# Minibinder variants against holo-[acyl-carrier-protein] synthase

The target was holo-[acyl-carrier-protein] synthase from Streptococcus agalactiae serotype V.

Target sequence: MIVGHGIDLQEIEAITKAYERNQRFAERVLTEQELLLFKGISNPKRQMSFLTGRWAAKEAYSKALGTGIGKVNFHDIEILSDDKGAPLITKEPFNGKSFVSISHSGNYAQASVILEEEK

Starting binder: DPLFDFWEKVKTDPSLDFDDVWDQGEEAFDRFVKENGGPKFSEREQEVFGSDPMDFAKHIIFYHFFND

Predicted structure:
Amino acid sequence: MIVGHGIDLQEIEAITKAYERNQRFAERVLTEQELLLFKGISNPKRQMSFLTGRWAAKEAYSKALGTGIGKVNFHDIEILSDDKGAPLITKEPFNGKSFVSISHSGNYAQASVILEEEK
Amino acid sequence: DPLFDFWEKVKTDPSLDFDDVWDQGEEAFDRFVKENGGPKFSEREQEVFGSDPMDFAKHIIFYHFFND
């Protein structure tokens, strides 16, 4: 049964400005493993799209949890890639099934998160 | 309200750097959750910080960077 759904849309330029002003912004948003993926991206536009997508996904995740679970920090959620390059949640506070999708178009990244309980 | 108290501090204290804003913002939100009995925003808080508690961090950080 689906128990949560969250969507977030985030402008890439806003994240880019935050990162350019202080690169520790990426360290605050990304886990250590996510930061390794981020640093490995050589194309600057793709690198900012990656950071923006992870921000949006974590925001969407928080919205899917709602207010009943308490505060969720950016480092409580980790999103890596599966063997096909699709986003895969590898660390999270929810004890059920979770699904994430991240899309980029123009100067925006959008993420959707669905939380499902098996019972 | 710890969220509005901190928001005013961010707008008026030029000595806060990025780490100060992030760390003190997290502390303000933790205090809010404890005092409020959960992270749910009132209508007043939603009008300023957005409908999602995570939007508080986004609002504070982006305001600091865009007005600095």

All structures and changes in binding described here were predicted by computation, and none was measured.

## Binder helix 2 and the loop after it

The first mutation, Trp22→Met, replaced a residue in binder helix 2 that lay against the target's Phe25, Arg28 and Phe74. Predicted affinity fell, and the starting design was kept. The variant could not be placed on the target with confidence. A thin, flexible methionine probably could not replace the broad indole ring among these aromatic neighbours.

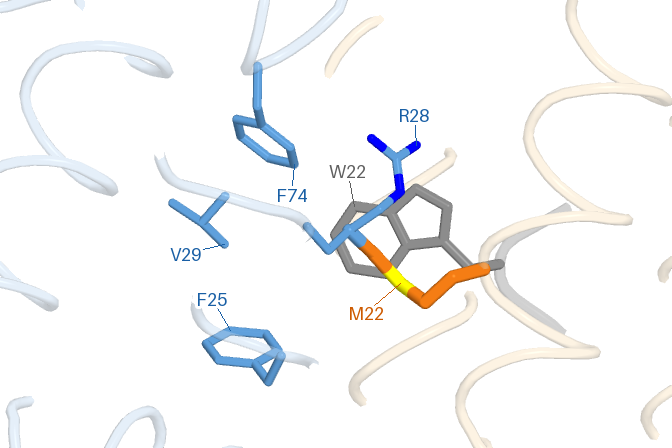
Trp22→Met beside target Phe25, Arg28, Val29 and Phe74, with the old side chain gray, the new one orange and target residues blue. Each close-up shows one of several predicted models, with close polar atoms joined by dashes; some don't hold up in repeat predictions, and the text doesn't count them.

Pro39→Ile changed a binder loop residue that had no consistent contact with the target. Predicted affinity stayed about level, so proline remained. The isoleucine reached target Thr67 and Gly70, and binder Phe65 gained a backbone hydrogen bond to target Arg21, but these additions apparently counted for little.

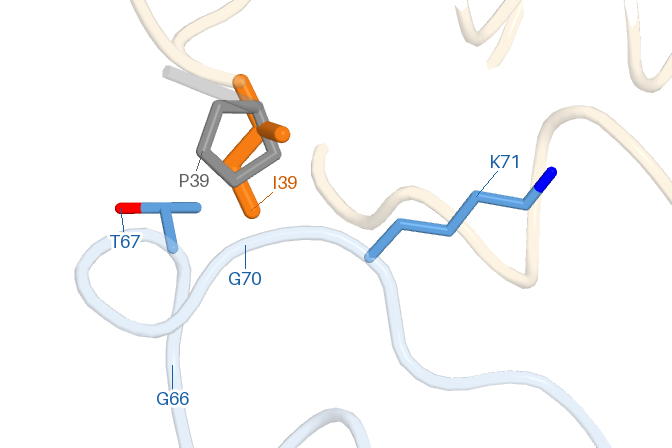
Pro39→Ile with target Gly66, Thr67, Gly70 and Lys71.

In helix 2, Phe18→Glu replaced a ring that rested on the target's Asn22, Arg24, Phe25 and Arg28. The variant was a poorer predicted binder than the start and was dropped. No reliable bound arrangement emerged. Although the nearby arginines could in principle pair with a carboxylate, this position seemed to need the ring's nonpolar surface.

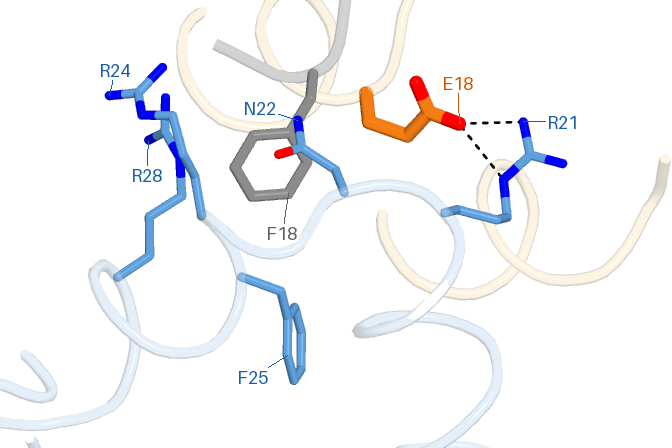
Phe18→Glu with target Arg21, Asn22, Arg24, Phe25 and Arg28.

Binder Asp19 formed salt bridges with target Arg24 and Arg28, and Asp19→Lys reversed its charge. This variant underperformed the start in silico and was set aside. Its position on the target was uncertain, but the likely cause was that an attraction to the arginines had become a repulsion.

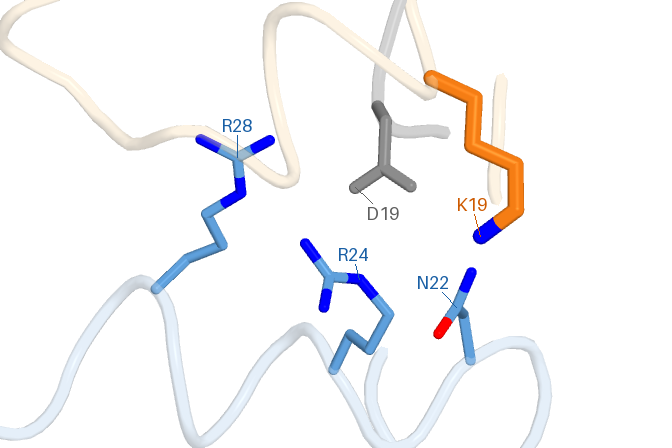
Asp19→Lys, with the variant overlaid on the earlier design's pose, near target Asn22, Arg24 and Arg28.

## Binder helix 4

Phe65→Leu altered a helix 4 residue that only grazed target Arg21. Predicted affinity rose sharply, and this became the best design so far. The leucine settled against target Ala18 and Arg21, with a backbone hydrogen bond to the arginine. In binder helix 2, Trp22, Glu26 and Asp30 gained contacts with target Val29, Asn73 and Lys71, respectively, while binder Phe62 lost touch with target Ile15 and Trp55. The smaller side chain may have fitted the target helix more closely and let the whole binder seat differently.

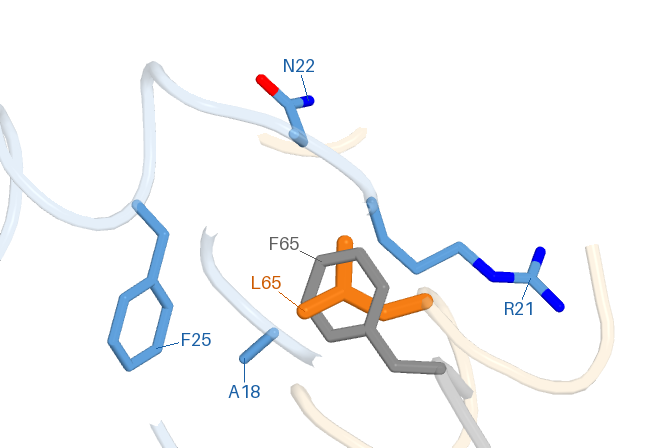
Phe65→Leu with target Ala18, Arg21, Asn22 and Phe25.

On that background, Ala57→Met lengthened a helix 4 side chain that had no stable target contact. The result was a better predicted binder, and the mutation was carried forward with Leu65. The methionine made no lasting contact either. Nearby, binder Met54 gained target Glu59, Val72 and Phe74 and left target Lys63. Binder Asp55 was no longer close to the like-charged target Asp8, and binder Trp22 lost target Val29. The benefit was probably indirect, perhaps a change in how helix 4 sat.

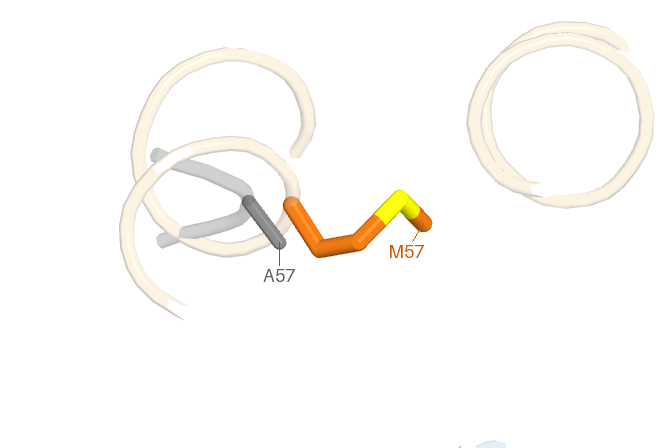
Ala57→Met, with no target residue near enough to be drawn.

## Around the target loop from Gly66 to Asn73

Pro39→Tyr put an aromatic ring in the binder loop, where proline now just brushed target Gly66. The variant performed about as well in silico as the best design so far and was not adopted. The tyrosine hydrogen-bonded to the backbone of target Gly66 and lay along Gly66, Thr67 and Gly70, while binder Pro53 gained target Ser62 and Lys63. The added contacts did not explain the flat result.

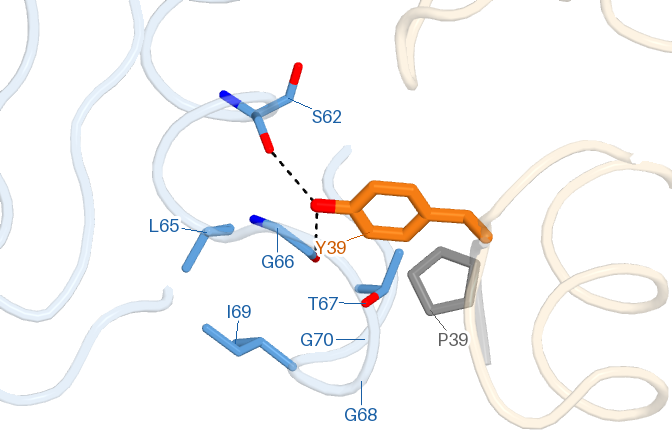
Pro39→Tyr with target Ser62, Gly66, Thr67, Gly70 and their neighbours.

Pro39→Lys placed a positive charge at the same site, at the edge of target Gly66. Predicted affinity was essentially unchanged, and proline stayed. The lysine found no regular partner on the target, suggesting that contact from this position was dispensable.

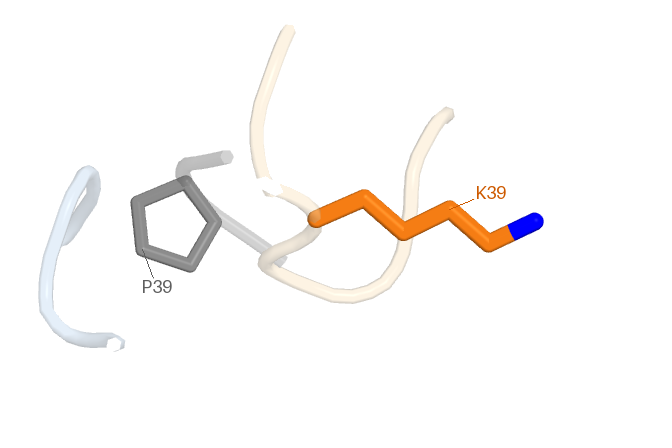
Pro39→Lys, with the old binder overlaid on the new pose and no target residue near enough to be drawn.

Phe29→Ser exchanged a helix 2 ring that leaned on target Lys71 for a small polar group. This variant outperformed the best design so far in silico and took its place, with Ser29 joining Met57 and Leu65. The serine still touched target Lys71, and binder Val33 now did too. Removing bulk plausibly let this part of the helix fit more closely around the lysine.

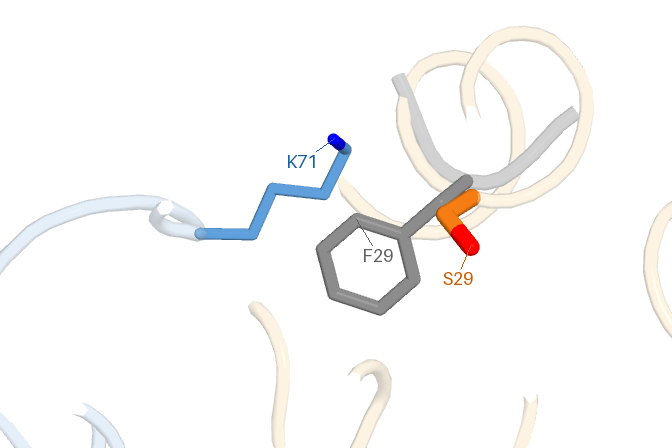
Phe29→Ser with target Lys71.

Met54→Leu changed a helix 4 residue that spanned the target's Lys58, Glu59, Ser62, Val72, Asn73 and Phe74. Predicted affinity held roughly steady, and methionine was retained. The leucine touched only target Glu59, Ser62 and Phe74, so covering that part of the patch with a nonpolar side chain may have been enough.

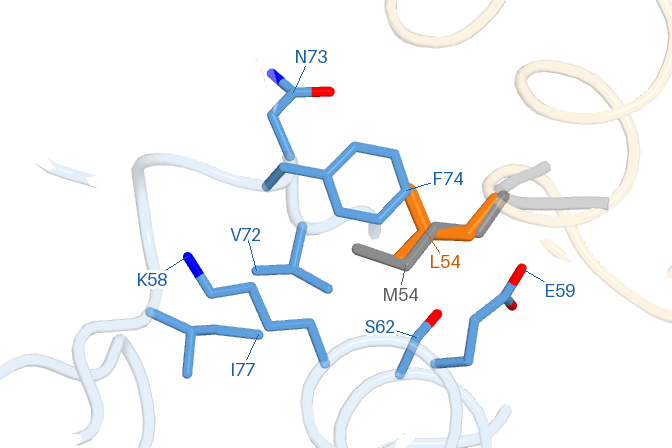
Met54→Leu with target Lys58, Glu59, Ser62, Val72, Asn73 and Phe74.

## The end of helix 4 and the binder loop

Binder Leu65 contacted target Ala18 and Arg21 and made a backbone hydrogen bond to the latter; Leu65→Glu introduced an acid there. Predicted affinity fell, and leucine was kept. The glutamate held on to Arg21 and added a salt bridge with it, but lost Ala18. Binder Phe62 shifted from target Ala18 to Ile15 and Trp55, and binder Phe66 gained target Ala14. Binder Glu26 and Ile61 lost target Asn73 and Phe25, respectively. The charge pair apparently did not make up for leucine's nonpolar fit.

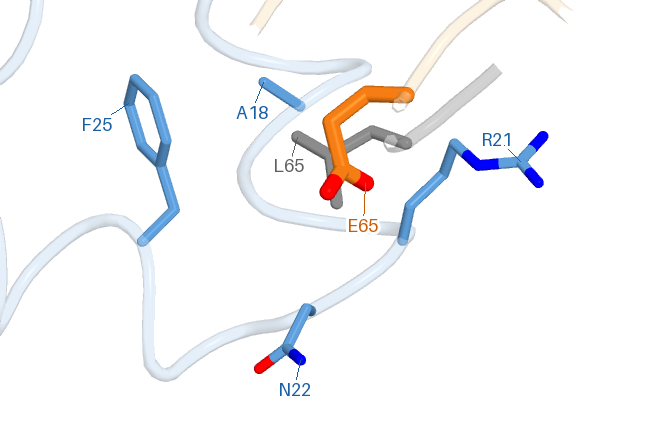
Leu65→Glu with target Ala18, Arg21, Asn22 and Phe25.

Phe66→Trp enlarged the adjacent binder ring, which covered target Lys17, Ala18 and Arg21. This gave a poorer predicted binder, so phenylalanine remained. The tryptophan kept Lys17 and Ala18 but lost Arg21, perhaps because the larger ring could not lie along the target helix in the same way.

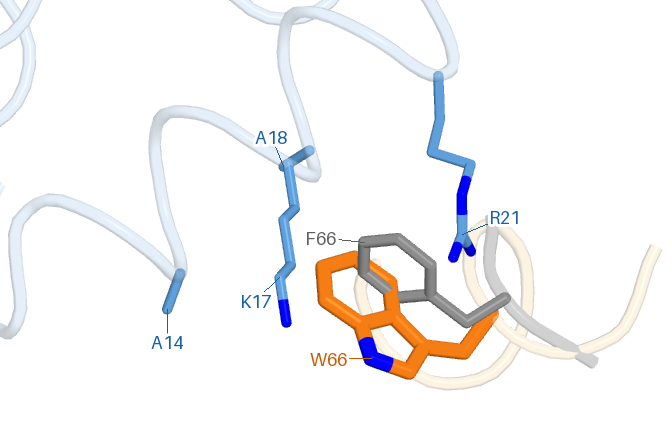
Phe66→Trp with target Ala14, Lys17, Ala18 and Arg21.

In the best design so far, binder Pro39 sat against target Thr67 and Gly70, and Pro39→Val swapped it for a small branched residue. The two designs were about even in silico, and the mutation was not kept. Valine preserved those contacts and added target Lys71, again suggesting that the position was insensitive to its side chain.

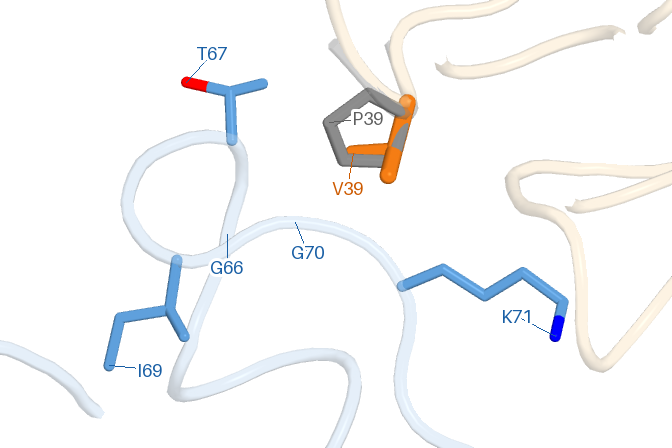
Pro39→Val with target Gly66, Thr67, Ile69, Gly70 and Lys71.

Leu65→Gln put a neutral polar side chain where leucine met target Ala18 and Arg21. The variant underperformed in silico and was dropped. Glutamine retained those contacts and the backbone hydrogen bond to Arg21, and it added a hydrogen bond to the backbone of Ala18. However, binder Glu26 lost target Asn73, and binder Phe66 lost target Arg21. Stripping water from the amide may have cost more than the new bond returned.

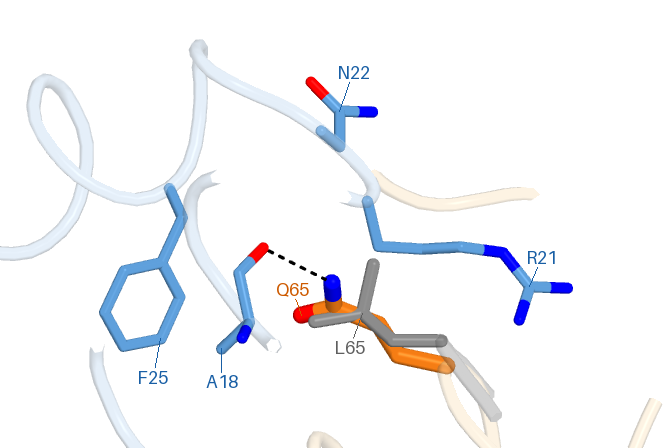
Leu65→Gln with target Ala18, Arg21, Asn22 and Phe25.

Leu65→Trp brought an indole to the same spot against target Ala18 and Arg21. Predicted affinity fell steeply, and leucine stayed. The tryptophan kept the contact and backbone hydrogen bond with Arg21 but lost Ala18. Binder Glu26 and Phe66 again parted from target Asn73 and Arg21, and binder Asp55 came near the like-charged target Asp8. As with the original phenylalanine, an aromatic ring seemed too bulky to settle against Ala18.

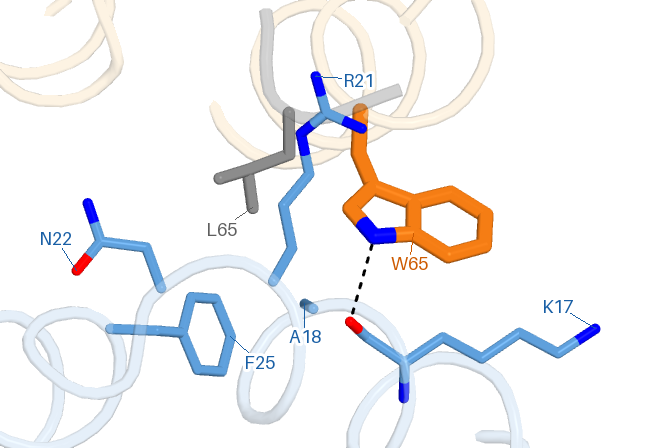
Leu65→Trp with target Lys17, Ala18, Arg21, Asn22 and Phe25.

## The middle of helix 4

Lys58→Ile replaced a binder lysine that hydrogen-bonded to target Gln10 and rested against target Trp55. The variant was a far poorer predicted binder and was not carried forward. Its complex was too uncertain for contacts to be read. Isoleucine has no side-chain hydrogen-bond donor, and it probably also lacked the reach this site needed.

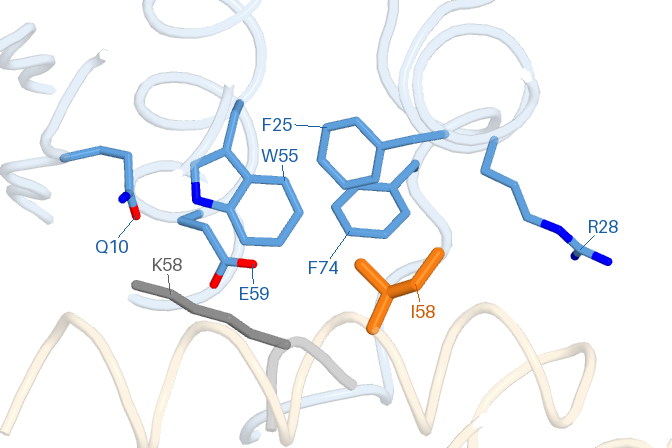
Lys58→Ile with target Gln10, Phe25, Arg28, Trp55, Glu59 and Phe74.

## The whole interface

The best design overall was Phe29→Ser + Ala57→Met + Phe65→Leu. It was a far better predicted binder than the start, and its interface was modelled with confidence.

Final binder: DPLFDFWEKVKTDPSLDFDDVWDQGEEASDRFVKENGGPKFSEREQEVFGSDPMDFMKHIIFYHLFND

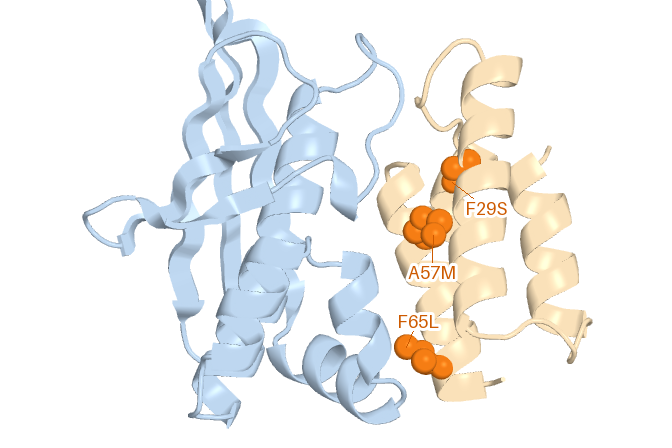
The final complex, with the target pale blue, the binder pale orange and the side chains that differ from the start as orange spheres.

The predictions favored an interface carried by binder helices 2 and 4. On helix 2, they favored aromatic Phe18 and Trp22 against the target's Phe25 and Arg28, and acidic Asp19 facing target Arg24 and Arg28. Binder Asp23 also paired with target Arg28 but was never varied. At binder position 29, beside target Lys71, a small serine was preferred to phenylalanine.

On helix 4, the predictions favored a long hydrogen-bond donor, Lys58, reaching target Gln10 and Trp55. They also favored the binder's medium-sized, nonpolar Leu65 and the single ring of Phe66 against target Ala18 and Arg21. Methionine at binder position 57 helped without steady target contact. Binder position 54 accepted methionine or leucine, and loop position 39 was indifferent to every replacement tried.

The changes to avoid, by these predictions, were loss of the ring at binder position 18 or 22, a positive charge at 19, a short nonpolar residue at 58, a polar or aromatic residue at 65, and a larger ring at 66. An added hydrogen bond or salt bridge was not enough by itself to raise predicted affinity.